Fitting a nanobody to a DUF424 protein

A helical phenylalanine sits beside a set of largely hydrophobic strands in our target, the DUF424 domain-containing protein of a Thermoprotei archaeon. All structures and binding outcomes here are computed, not measured.

Target sequence: MKNMCYVKVHEVRGEVVVSICDADLLGKKFKQGNIVIDFSSSFFGGKLMEIDQALALLEAATIASLFGENVINRAIEKGLLSKDAPIKVAGIPHVQLIR

Starting nanobody: QVQLVESGGGSVQAGGSLRLSCAASGYTRHILIRGWFRQAPGKEREGVAALNPINTDTYYADSVKGRFTVSLDNAKNTVYLQMNSLKPEDTALYYCAADESGIIISLEPSQYNYWGQGTQVTVSA

A model of the two together, with the target as the first chain:
């Protein structure tokens, strides 16, 4: 589970959006005030895979959305993100990459 | 660089319907979350509805749930707010907004980068 994540690729308005979340987040909802994060199957419920395999998909992405400590820590370890890039949203580490 | 233009406001009797439109133009590649907000005189701007165009997730303020529907036409880059069963308390200046950097649904005005000029909706008793 710690090395596993869910990955889904969306194509919309000419964007290639890759969503990646820690495997244990799928199906959970978080609310903080007027902010809602829904780790729903429609956005995140693609394929379960190893984090390193998922991170390789970022090269094709025009937008990438990463959630969770395991995904983000591994991305930092691989030099794909700086240590200062993540923010927290409703207690969940998050990075959005826009190319 | 991004421009949002609302239309479709007007006056209607209580119980009536209106459909608002919000067209986006300019460099819109990174515009993800779309939202509708409203502000009545003497009140703070409040969130009404939001939509994530990636997966069509929506979120509504409790006061409009079941009566209002937000939708997207990707080809026209236009978001709609269908407002049914209108009440006098729905009277307000309605704004559309867009969030450049996030996929997180929010009714917080501070999370939105781009704003339209607003369109007036007036509901008479």
């Amino acid at each position: 589970m710690k090395n596993m994540c869910y990955v889904k690729v969306h194509e919309v308005r000419g964007e290639v959006v890759v969503s990646i979340c820690d495997a244990d987040l799928l199906g959970k909802k978080f609310k903080q005030g007027n902010i809602v994060i829904d780790f729903s199957s429609s956005f995140f419920g693609g394929k379960l895979m190893e984090i390193d395999q998922a991170l390789a998909l970022l090269e094709a992405a025009t937008i990438a959305s990463l959630f969770g400590e395991n995904v983000i820590n591994r991305a930092i370890e691989k030099g794909l993100l700086s240590k200062d890039a993540p923010i927290k949203v409703a207690g969940i580490p998050h990075v959005q990459l826009i190319r | 660089q991004v421009q949002l233009v609302e239309s479709g406001g007007g006056s209607v009797q209580a119980g009536g319907s209106l459909r608002l439109s919000c067209a986006a133009s300019g460099y819109t590649r990174h515009i993800l979350i779309r939202g509708w907000f409203r502000q009545a005189p003497g009140k703070e701007r409040e969130g009404v509805a939001a939509l994530n165009p990636i997966n069509t997730d929506t979120y509504y303020a409790d006061s409009v749930k079941g009566r209002f529907t937000v939708s997207l036409d990707n080809a026209k880059n236009t978001v709609y707010l269908q407002m049914n069963s209108l009440k006098p308390e729905d009277t307000a200046l309605y704004y559309c907004a867009a969030d450049e950097s996030g996929i997180i649904i929010s009714l917080e005005p501070s999370q939105y980068n781009y704003w339209g000029q607003g369109t007036q909706v007036t509901v008479s008793a």

Numbering is sequential along each chain, with no antibody scheme. Target residues are always identified as such, and all others are the binder's. Initially, CDR1 lies near target R13 and E15, CDR2 meets the phenylalanine, target F43, and CDR3 crosses the strands, pairing its backbone with target N34 and V36. Each candidate is made from the current lead, the best design so far.

What does Y59→N + I103→T + I104→V do? It gives a poorer predicted binder and is dropped. In the starting design, Y59 in CDR2 hydrogen-bonds to target K31 and rests on target V36, while both CDR3 isoleucines touch target F67. Smaller or more polar side chains probably cover these surfaces less well, but the candidate cannot be placed reliably, so its contacts are unknown.

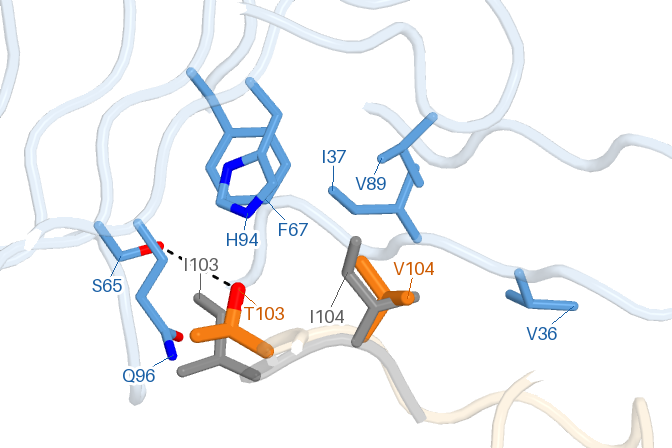
I103→T + I104→V near target S65, F67 and V89, with old side chains gray, new ones orange and target residues blue. Each close-up shows one of several predicted models, with close polar atoms joined by dashes; the text goes by what most predictions agree on, which may be fewer bonds.

How does H30→R fare in CDR1? Predicted binding is about the same, and the current lead stays. Arginine lies against target I98 as histidine does, with no salt bridge to show for its charge. A new hydrogen bond from D57 to target S42 brings no evident advantage.

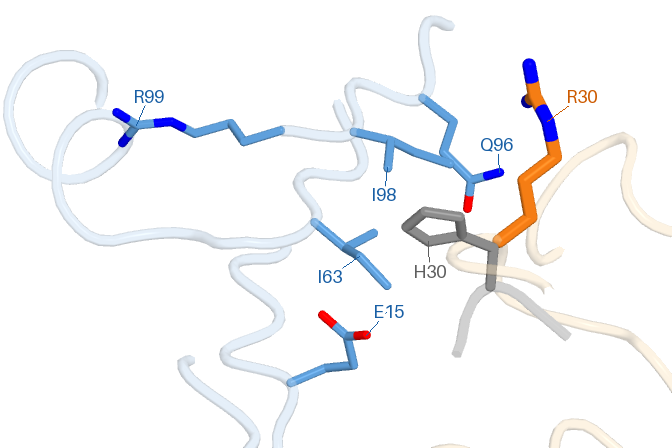
H30→R beside target E15, I63, I98 and R99.

What about I31→V, one position along? The modelled interface is no better or worse, so isoleucine stays. A backbone hydrogen bond to target R13 gives way to contact with target E15, and Q111 leaves target I35. These changes may roughly cancel.

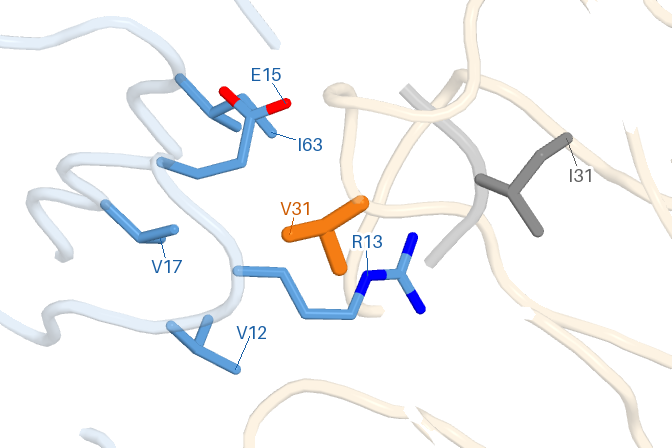
I31→V near target V12, R13 and E15.

What follows from L32→Q + I103→L? Predicted binding holds level, and neither is kept. Glutamine gives up the contact of L32 with target I63. In CDR3, leucine still reaches target F43 but trades target S65 and F67 for target Q96. The contacts do not explain why the lost hydrophobic packing is tolerated.

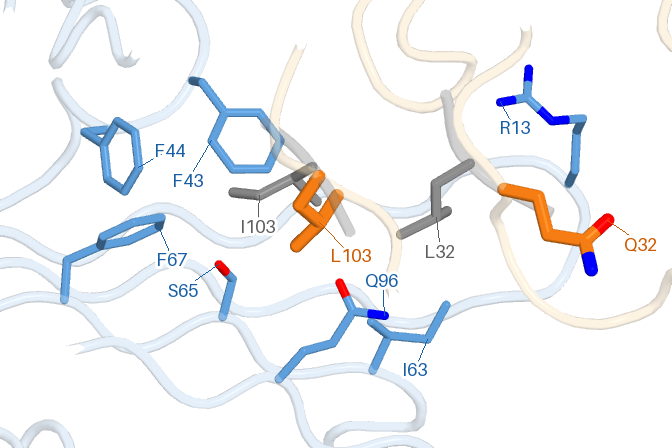
L32→Q + I103→L among target F43, I63, F67 and Q96.

How does the complex respond to D57→N + I104→T? The pair is predicted to destabilize it and is discarded. Asparagine removes a CDR2 negative charge near target D38, while threonine puts a hydroxyl where isoleucine meets target F67 and V89. Polarity on that greasy patch is a plausible cost, though the substitutions are not separated and no dependable binding geometry emerges.

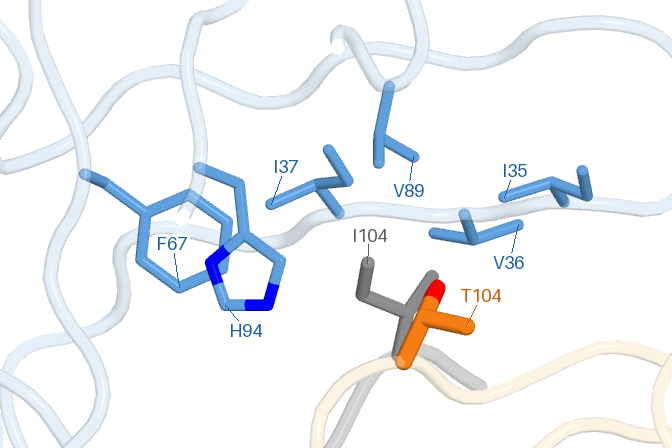
I104→T, overlaid on the current lead's pose, near target I37, F67, V89 and H94.

What does Y59→D do alone? It is predicted to impair binding, so tyrosine stays. The candidate's placement is uncertain, but aspartate lacks the ring that lies on target V36 and may be too short to reach target K31. A charge complementary to that lysine apparently cannot make up for the tyrosine.

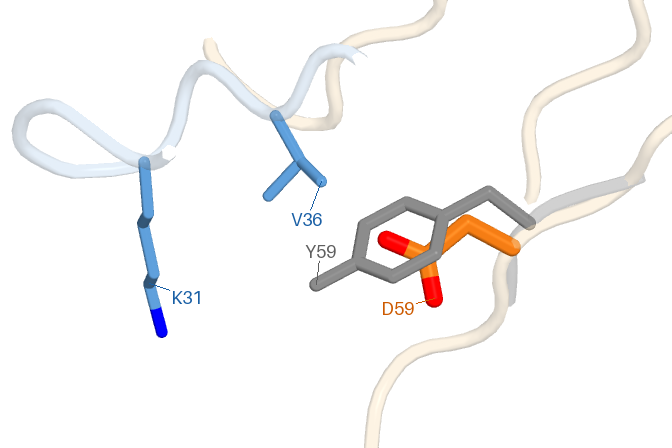
Y59→D beside target K31 and V36.

What comes of S101→L + G102→A in CDR3? The modelled interface improves, and this candidate becomes the current lead. Position 101 loses its backbone hydrogen bond to target Q96, which both new residues only graze, but I103 gains contact with target F44. Replacing flexible glycine may settle the loop more favorably, although either substitution could be responsible.

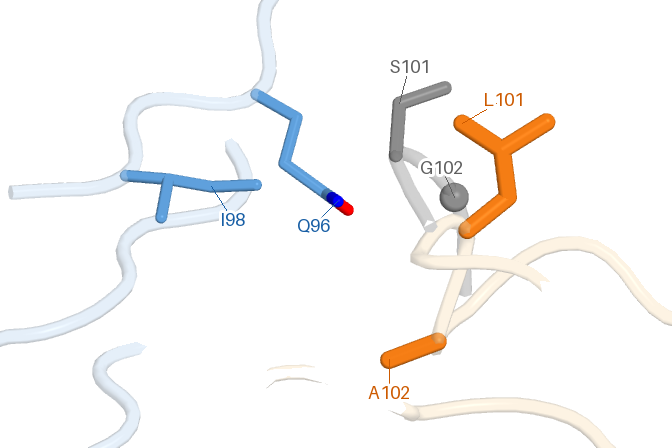
S101→L + G102→A near target Q96 and I98.

Does I54→V + N55→T alter things in CDR2? Predicted binding is essentially unchanged, and the pair is set aside. Valine keeps target H10 and F43 while exchanging target V17 for target V12. Threonine stays on target F43 without asparagine's hydrogen bond to target S42, suggesting that this bond is dispensable.

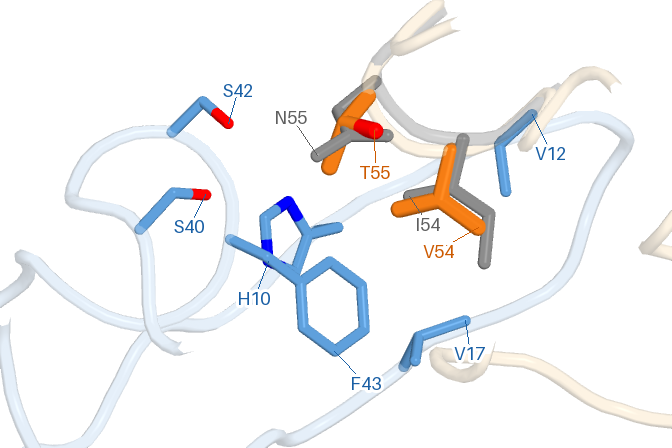
I54→V + N55→T against target H10, V12, S42 and F43.

What is the effect of P53→D + S106→I? It is a predicted gain, and both are carried forward. Proline in CDR2 only brushes target R13, whereas aspartate forms a salt bridge with it. Position 106 skims target N34 and I35 before and after. The bridge is the likelier contributor here, though it is not isolated, and the binder's R34 now sits near that same positively charged target residue.

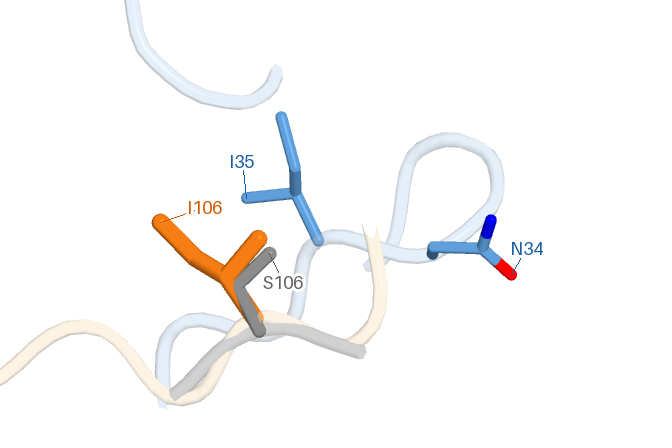
S106→I next to target N34 and I35.

How does H30→R + I54→V + I103→F + Q111→F compare? It is a better predicted binder and takes over as the current lead. F103 keeps isoleucine's contacts with target F43, F44 and F67 and adds target H10, V17, S19 and S65, as though the ring fills a pocket between helix and strands. F111 settles on target I35, where glutamine has no lasting contact.

R30 turns a hydrogen bond with target E15 into a salt bridge and also bonds to the backbone of target R99, while V54 again shifts toward target V12. Since these two substitutions appear in earlier neutral candidates, the phenylalanines are tempting explanations, but neither is tested alone.

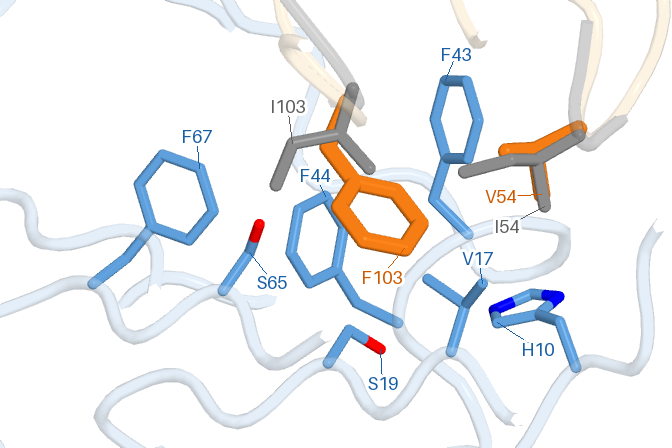
I54→V + I103→F among target H10, V17, F43, F44 and F67.

What happens with R29→S + E108→K? The modelled interface deteriorates, and the current lead stands. Serine still hydrogen-bonds to target E15, but the salt bridge is gone, as are the bonds from R29 to target R13 and G14. In CDR3, lysine loses glutamate's hydrogen bond to target N34. Either loss could matter.

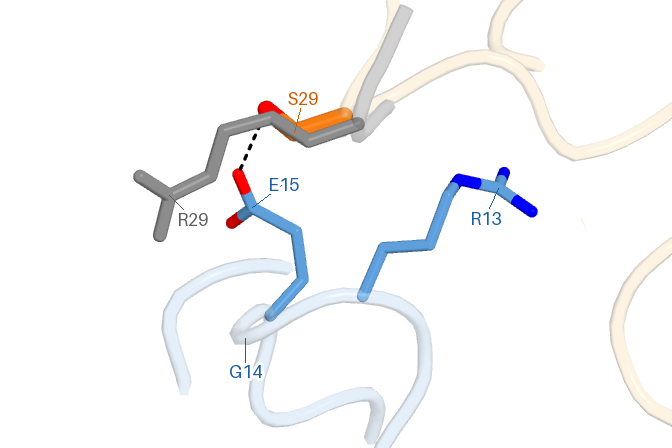
R29→S beside target R13, G14 and E15.

Where does I31→L + D99→G + I106→S take the design? It is predicted to stabilize the complex, and all three are kept, returning position 106 to serine. Position 31 retains its backbone bond to target R13, position 106 touches target I35 either way, and position 99 has no persistent partner. N52 and F103 even lose contact with target F43, so the contacts leave this result unexplained.

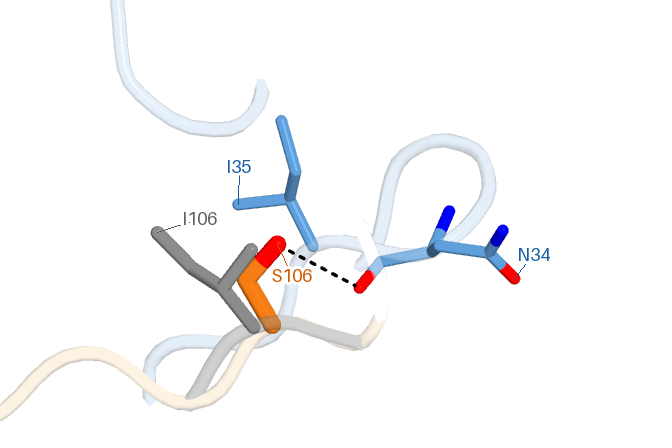
I106→S alongside target N34 and I35.

What does the single substitution D53→V do? It brings a large predicted loss and is not kept. Valine lies against target R13 but cannot reproduce aspartate's salt bridge. In this particular sequence the charge seems valuable, perhaps because it offsets repulsion between target R13 and the binder's R34.

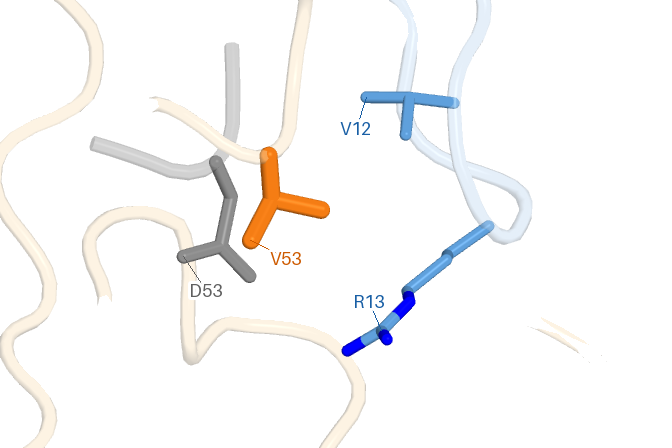
D53→V near target V12 and R13.

How does CDR1 take L31→W + L32→R + R34→H? The candidate is a far poorer predicted binder and is dropped. Position 31 loses its backbone bond to target R13, and R32 replaces hydrophobic contact on target V12 with a positive charge near target R13. R30 also loses its links to target E15 and R99. Histidine removes the repulsion at position 34, but the wider disturbance of the loop appears to outweigh that.

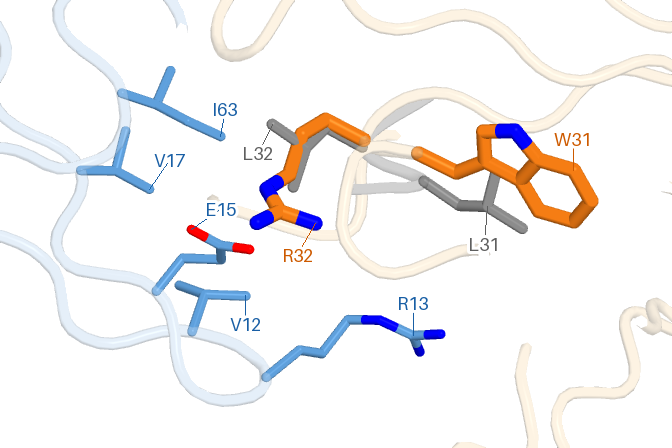
L31→W + L32→R near target V12, R13, E15 and I63.

What does N52→L change in CDR2? It is predicted to improve binding and joins the current lead. Asparagine has no consistent partner, whereas leucine rests on target F43, and F103 regains its own contact with that ring. As the only substitution, leucine earns the credit, probably by extending the nonpolar surface around the target's phenylalanine.

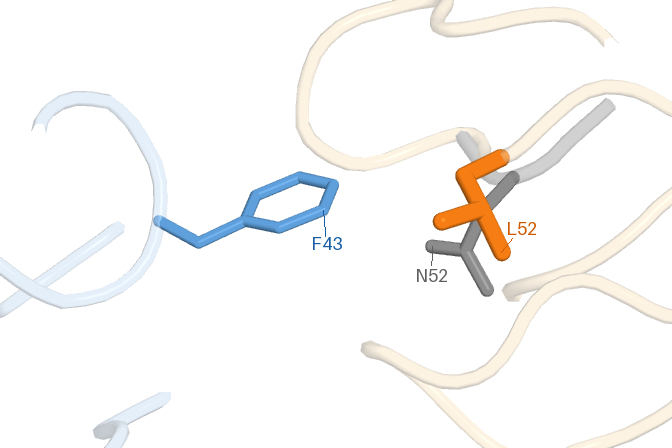
N52→L beside target F43.

What results from R30→H + L32→D + Y59→R + F103→L? The modelled interface deteriorates sharply, and none is kept. Of the pocket around F103, leucine reaches only target F43. D32 abandons target V12 and I63, R59 lacks tyrosine's hydrogen bond to target K31, and I105 loses its backbone pairing with target V36. Position 30 still touches target I98. With losses in all three loops, no one substitution can be blamed.

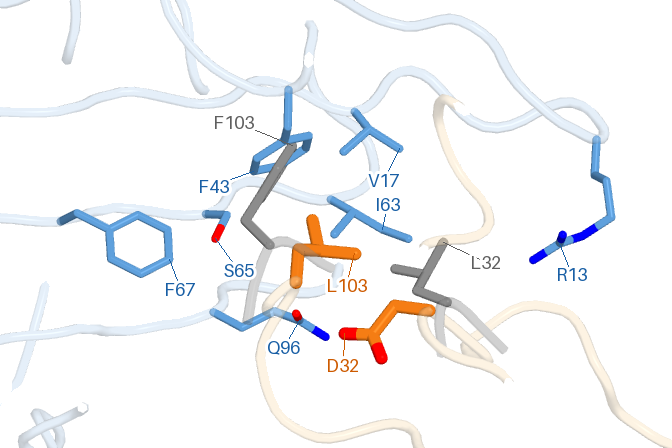
L32→D + F103→L among target V17, F43, I63, F67 and Q96.

How does D53→V fare on the current lead? This time it is a predicted gain, and it is kept. The salt bridge to target R13 again disappears, and valine makes only glancing contact with target V12 and R13. However, framework residue N77 now hydrogen-bonds to target R13 and E100 meets target I98, while L32 leaves target V12.

The only sequence difference from the earlier D53→V candidate is L52. That neighbor may seat the loop so that the bridge is no longer needed, although the contacts do not establish this. A substitution's outcome can depend on the sequence around it.

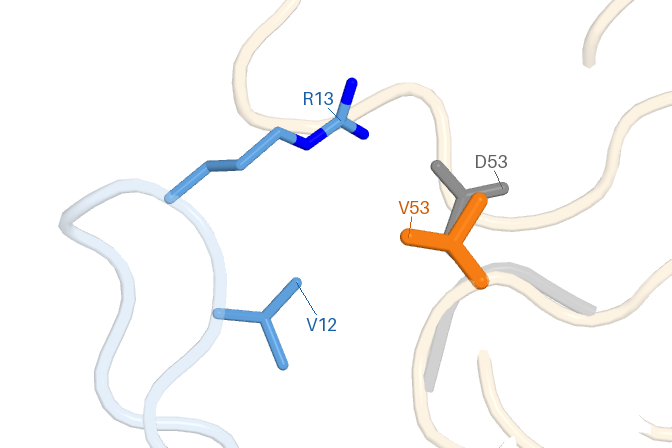
D53→V with target V12 and R13.

This candidate is the best overall and a far better predicted binder than the start, with a confidently modelled interface. It carries H30→R + I31→L + N52→L + P53→V + I54→V + D99→G + S101→L + G102→A + I103→F + Q111→F.

Final sequence: QVQLVESGGGSVQAGGSLRLSCAASGYTRRLLIRGWFRQAPGKEREGVAALLVVNTDTYYADSVKGRFTVSLDNAKNTVYLQMNSLKPEDTALYYCAAGELAFIISLEPSFYNYWGQGTQVTVSA

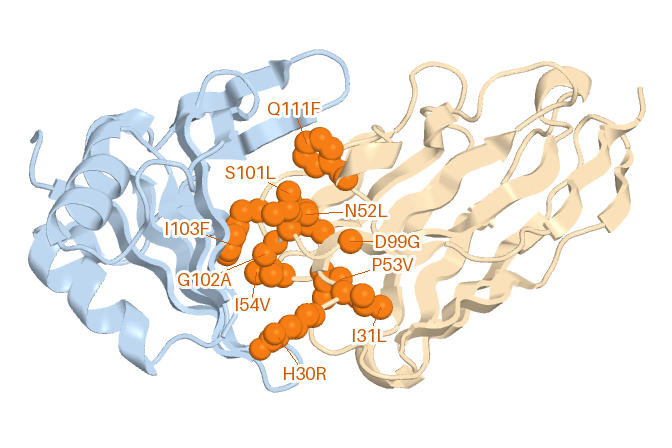
The whole final complex, with the target pale blue, the binder pale orange and side chains that differ from the start as orange spheres.

Against this target, the predictions favor a hydrophobic center. Phenylalanine at 103 occupies the pocket lined by target H10, V17, F43, F44 and F67, while leucine at 52 and a branched aliphatic residue at 54 cover target F43. Isoleucine at 104 and phenylalanine at 111 extend the packing to target V89 and I35. Of these choices, only L52 is supported by a single substitution.

Around that center, the favored design has arginines at 29 and 30 paired with target E15, tyrosine at 59 spanning target K31 and V36, and the backbone of 105 and 107 bonded to target V36 and N34. Position 53 is best chosen together with its neighbor, since aspartate is preferred beside N52 and valine beside L52.

The predictions argue against aspartate at 59. Less directly, because these substitutions come in groups, they also discourage shrinking 104 or making it polar, shortening R29, and placing either charge at 32.